Substitutions in a minibinder against streptococcal holo-[acyl-carrier-protein] synthase

The starting design was an 82-residue minibinder that set its strands and a helix against a largely helical face of holo-[acyl-carrier-protein] synthase from Streptococcus.

Target sequence: MIIGHGIDIESISSITEIYLKKPRFAEKVLTAAEMERFHSLNQRKQMEYLAGRWSAKEAFSKAMGTGIGKLSFLDIEFLNDSKGAPFCSKSPFPGKVWVSISHTGDLAQASIILEENHEEEPT

Starting binder: QPSYFYFDILRVRQVGPDTFVADVIYHAVDDRGQETKRRYAVTVTVEGRGVTILDVIDTDPDDPREARLSDHEKRILVVFLQ

In silico complex, binder last:
Amino acid sequence: MIIGHGIDIESISSITEIYLKKPRFAEKVLTAAEMERFHSLNQRKQMEYLAGRWSAKEAFSKAMGTGIGKLSFLDIEFLNDSKGAPFCSKSPFPGKVWVSISHTGDLAQASIILEENHEEEPT
Amino acid sequence: QPSYFYFDILRVRQVGPDTFVADVIYHAVDDRGQETKRRYAVTVTVEGRGVTILDVIDTDPDDPREARLSDHEKRILVVFLQ
């Protein structure tokens, strides 16, 4: 059963300028595994990656409905599978997390669906 | 509307068991690179790694108009406070 949905759209250039001014911003958004991937990318790909992960974690927070700042982005992790598709490897949500991340021009966008793994039980 | 914005955290002090006040500078940068600054006192509660904003007080002494932070600006701010 789907119990949450969230979307987020971010300016890649705006997130990039924050990073250039305050590089430690990325350390507060990206997990250790995500940061390792981030550092392996060229600068253009880094900008897209950081904005995409930011957008996905914002979308996750909206899907959870917990309000601003309640969730730490370091408790949420999106890695890439062997086909390059993003998947949620770590989150505070115990069910299935579906993620889609894309970018075009100066925009990064993410969509999150939270799905409960258990069948509804009568009480 | 700024092209981008960011925060400097000047100091953080504890005022309760899970409650802190941060003195911050908001930096707004336009598309020409012109920067403006505004000071805030931000009261937060902390639980684990989570940071919840309780209050944002405009502490700029030279501007009679109160300036508020938008929800988007607050989402960026909490990352800087973590």

On the binder's first strand, S3 made a backbone hydrogen bond to target S14, Y4 and Y6 lay along target S14, E17, K21 and K22, and D8 formed a salt bridge with K22. From the binder helix, I76, V79 and F80 covered a hydrophobic patch around target I18, F25 and W54, while binder D71, K74, R75 and V78 surrounded I68 in a target loop. Binder V51 paired its backbone with target G69, and binder E47, R49 and R75 formed salt bridges with target K70, D75 and E58, respectively.

All structures and binding outcomes here were computational estimates, and none was measured. Each mutant carried one substitution in the binder and was compared with the reference, meaning the best design up to that point.

1. V44I left predicted affinity about the same. Neither valine nor the slightly larger isoleucine made a lasting target contact from this position in the third strand, and the starting design remained the reference.

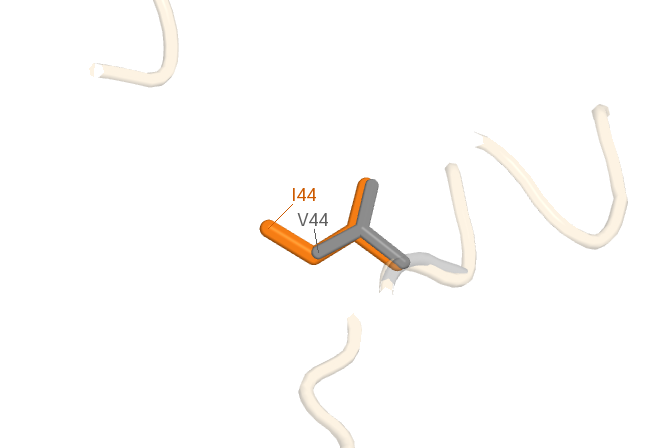
V44I, with no target residue near enough to draw; close-ups show the old side chain in gray, the new one in orange and target residues in blue. These views use one predicted model apiece and draw its polar contacts as dashes; a bond that most other predictions lack is treated as absent in the text.

2. K74I lowered predicted affinity and was dropped. Both side chains reached from the helix to target I68, but the mutant lost the contact between binder D71 and I68, while binder Q82 gained a hydrogen bond to the backbone of target G69. The branched isoleucine may have shifted how the helix met this loop.

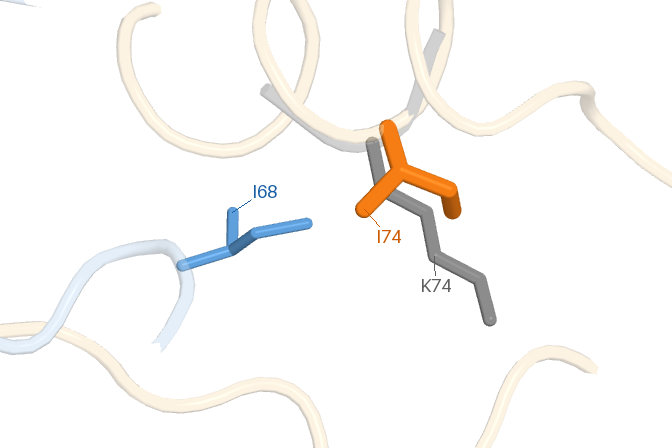
K74I beside target I68.

3. With R49A, predicted affinity was far lower. The arginine, in a binder loop, had formed a salt bridge with target D75, whereas alanine only grazed target S72. The backbone hydrogen bond from binder F80 to target K28 also disappeared. Leaving D75 without this polar partner was a likely cost, and arginine stayed.

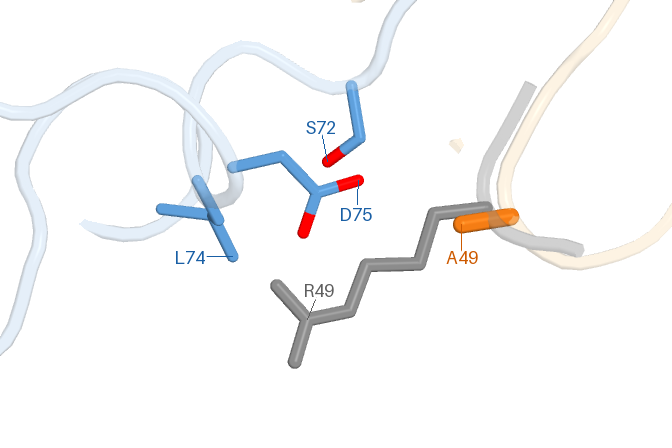
R49A with target S72, L74 and D75.

4. D71N made no appreciable difference to predicted affinity and was not kept. Asparagine rested against target I68 as aspartate had, suggesting that this helix contact did not depend on a negative charge.

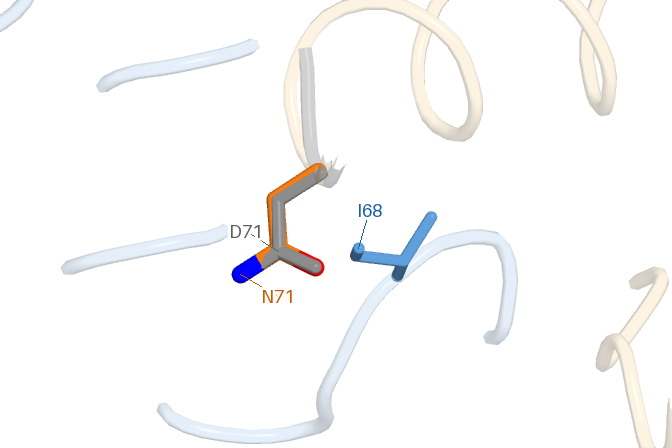
D71N beside target I68.

5. Predicted affinity fell sharply with D8W, so aspartate was retained. It had paired with target K22 from the first strand, and the mutant could not be placed reliably on the target. Exchanging a complementary charge for a bulky neutral ring was a plausible cause, though the two effects could not be separated.

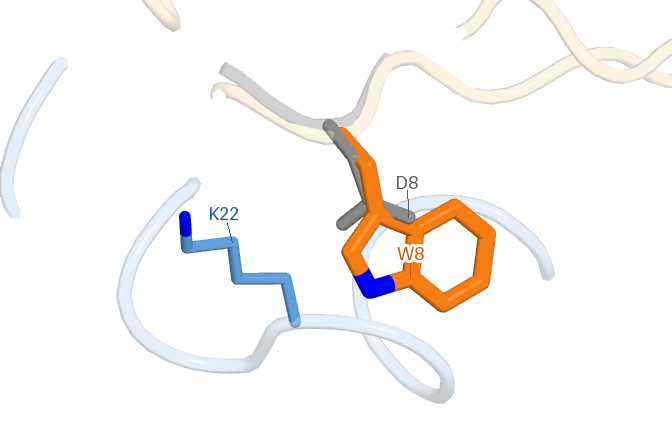
D8W with target K22.

6. V79F gave a much lower predicted affinity and was discarded. Valine had fitted against target F25, K28 and W54, but with phenylalanine the binding arrangement became uncertain. The ring probably needed more room than existed beneath the binder helix, since even a hydrophobic patch limits the size of its partners.

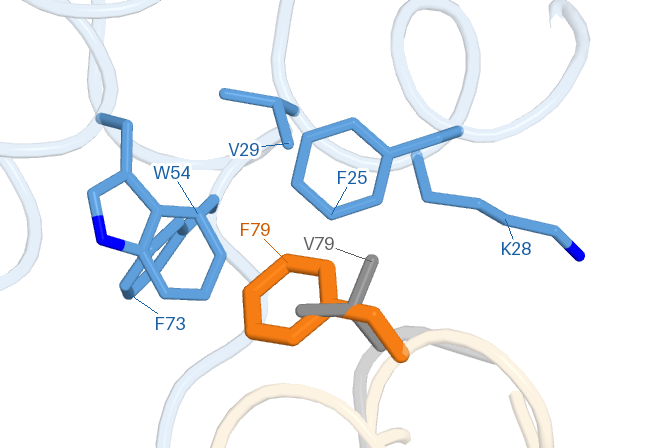
V79F with target F25, K28, V29, W54 and F73.

7. For Q82H, predicted affinity was lower, and glutamine stayed. At the binder's C-terminus, it had brushed target K28, G69, L71 and S72, and histidine kept all but the S72 contact. Such faint contacts offered no firm explanation.

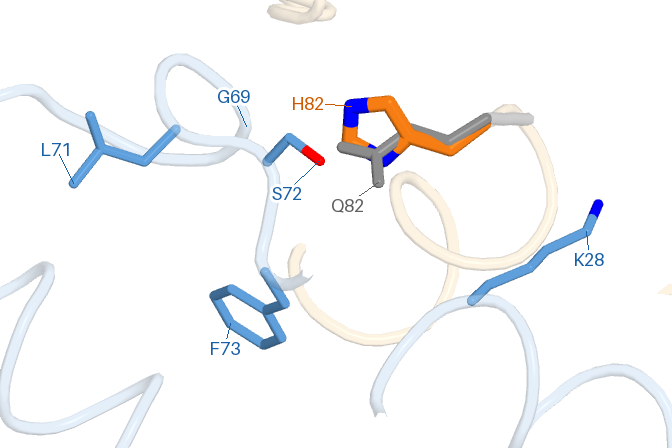
Q82H with target K28, G69, L71, S72 and F73.

8. Y40L raised predicted affinity, and this mutant became the reference. Neither residue at this third-strand position engaged the target consistently, so contacts did not explain the gain. Leucine may have suited the binder's own fold better.

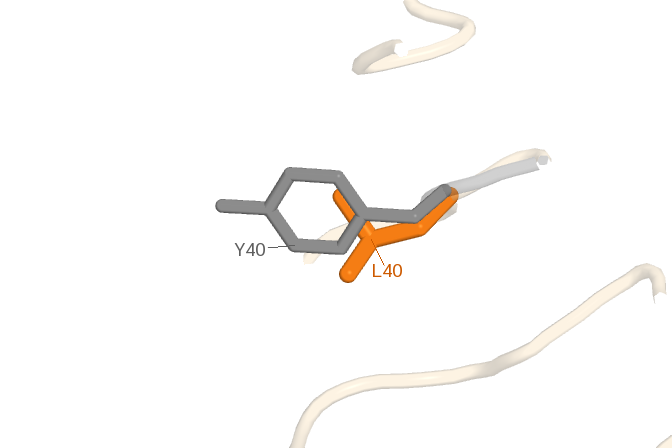
Y40L, with no target residue close enough to show.

9. Predicted affinity was higher with V12K, which joined Y40L in the reference. This first-strand position had no stable target contact before or after, but binder R49 gained a hydrogen bond to target S72. The lysine's benefit was presumably indirect.

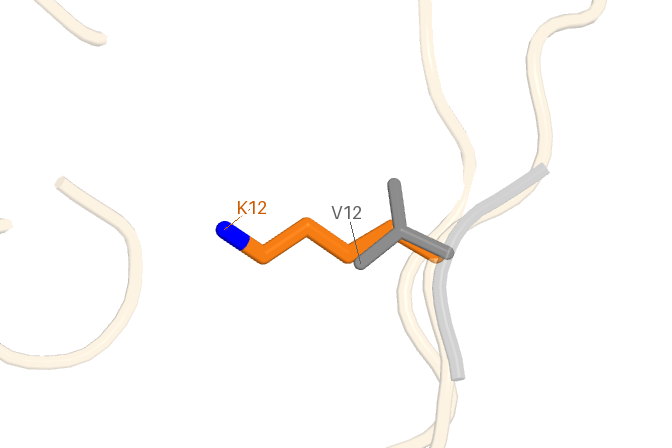
V12K, with no target residue within drawing range.

10. S3P left predicted affinity essentially level and was not adopted. Proline preserved the backbone hydrogen bond to target S14, which evidently did not need the serine hydroxyl. Binder R75 also no longer sat close to the like-charged target K62, with no apparent net benefit.

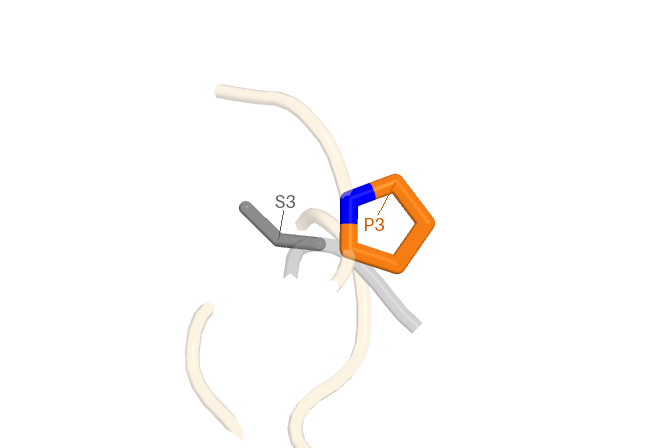
S3P, shown without target residues.

11. F5V brought higher predicted affinity and was carried forward with Y40L and V12K. Both side chains only skimmed target I18 from the first strand, but other contacts shifted: binder Y4 now reached target I18, binder R49 met target L74, and binder V79 met target F73. Binder R75 moved away from target K62, while binder R49 and F80 lost their hydrogen bonds to target S72 and K28, respectively. The smaller residue may have let the binder settle into broader nonpolar contact that outweighed those bonds.

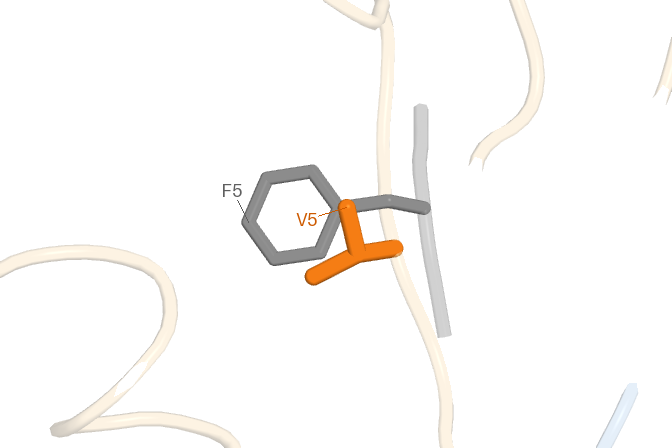
F5V, with no target residue near enough to appear.

12. After Q34R, predicted affinity was much as before, and the reference stood. Neither side chain held a target contact from the third strand, so the added charge had no steady partner across the interface.

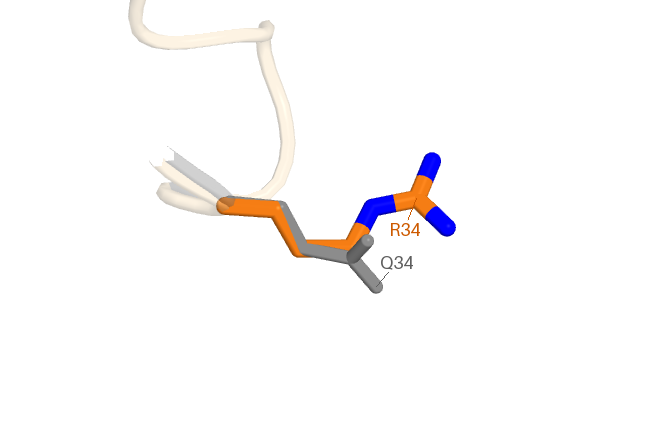
Q34R, with no target residue close enough to draw.

13. Y4W produced no real change in predicted affinity and was set aside. Tryptophan covered the same target residues as tyrosine, namely S14, E17, I18 and K21, and binder F80 regained its backbone hydrogen bond to target K28. This stretch of target helix appeared to accept either aromatic ring.

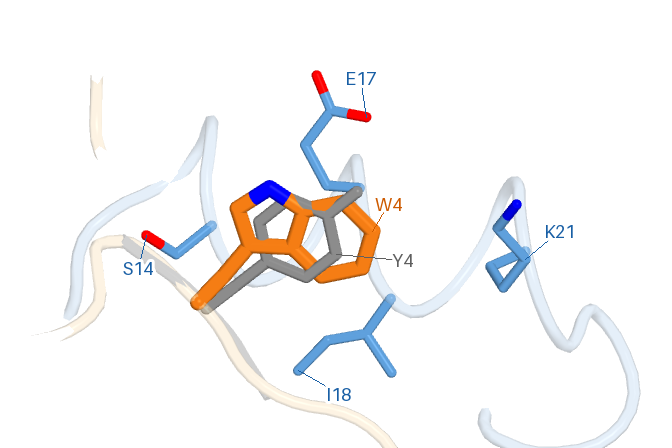
Y4W with target S14, E17, I18 and K21.

14. Y6R lowered predicted affinity greatly, so tyrosine remained. Its ring had lain against target K21 and K22, whereas arginine held only K21. Binder Y4 also lost its contacts with target I18 and K21, and binder R49 no longer leaned on target L74. An aromatic ring can lie along the hydrocarbon stems of lysines, and removing it probably loosened the first strand's fit, perhaps aggravated by charge repulsion.

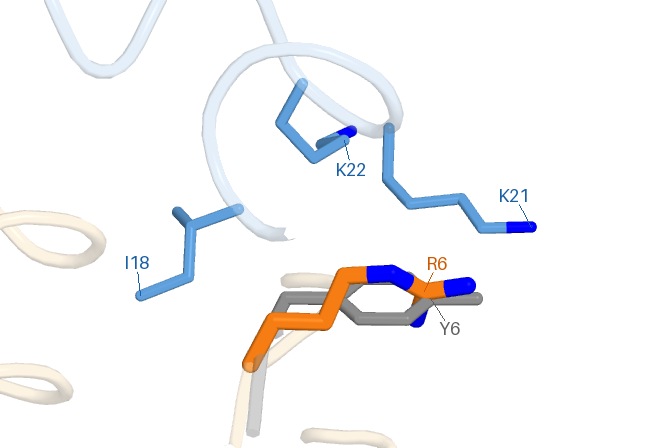
Y6R with target I18, K21 and K22.

15. R49N roughly matched the reference in predicted affinity and was not carried forward. Arginine had contacted target S72 and L74 and formed a salt bridge with D75, while asparagine offered just a hydrogen bond to D75. Set beside the alanine mutant, which was made on an earlier reference, this suggested that a polar link to D75 mattered more than a positive charge.

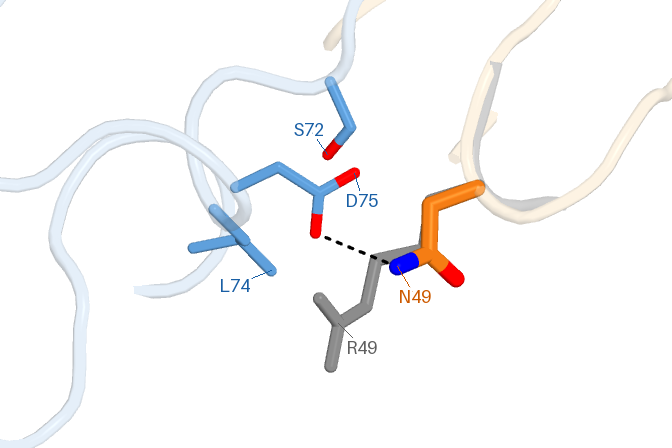
R49N with target S72, L74 and D75.

16. Predicted affinity was far lower for Y6Q, leaving the reference unchanged. Where tyrosine had covered target K21 and K22, glutamine made only glancing contact with K22. Binder Y4, R49 and V79 lost contacts with target K21, L74 and F73, respectively, and binder R75 again approached target K62. New contacts from binder P2 to target S13 and E17 did not compensate. Because a neutral replacement also fared poorly, loss of the ring seemed a better common explanation than repulsion.

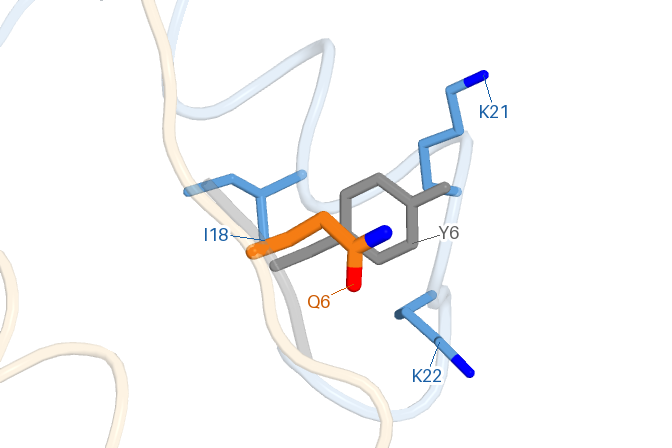
Y6Q with target I18, K21 and K22.

The best design overall combined F5V, V12K and Y40L, with far higher predicted affinity than the start and a confidently modelled interface.

Final binder: QPSYVYFDILRKRQVGPDTFVADVIYHAVDDRGQETKRRLAVTVTVEGRGVTILDVIDTDPDDPREARLSDHEKRILVVFLQ

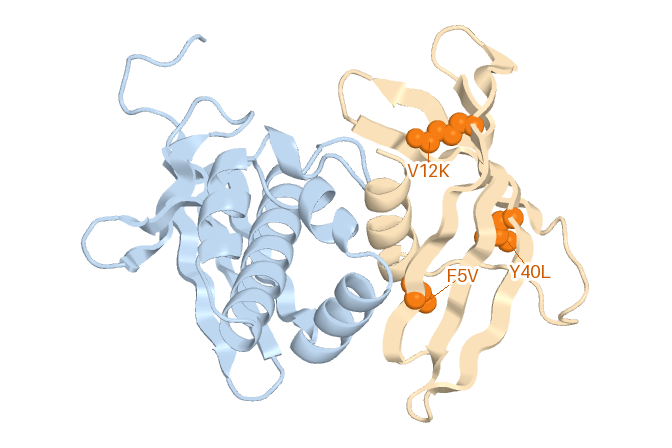
The whole final complex, with the target in pale blue, the binder in pale orange and the side chains changed by F5V, V12K and Y40L as orange spheres.

Taken together, the predictions favored a binder helix with hydrophobic I76, V79 and F80 over target I18, F25, W54 and F73, and a compact side chain at position 79. The same helix enclosed target I68, with lysine preferred to isoleucine at binder position 74 and either aspartate or asparagine accepted at 71. Binder R75 paired with target E58 and binder V51 with the backbone of target G69, although neither position was varied. Elsewhere on the binder, the predictions favored an aromatic ring at 4, tyrosine at 6 against target K21 and K22, aspartate at 8 for target K22, a polar partner at 49 for target D75, and glutamine at 82, which ended up hydrogen bonded to target K28 and S72. They disfavored bulky rings at binder positions 8 and 79, flexible polar residues at 6, and alanine at 49. Every gain in predicted affinity came from leaving the main contact residues in place and changing a position with little or no direct contact with the target.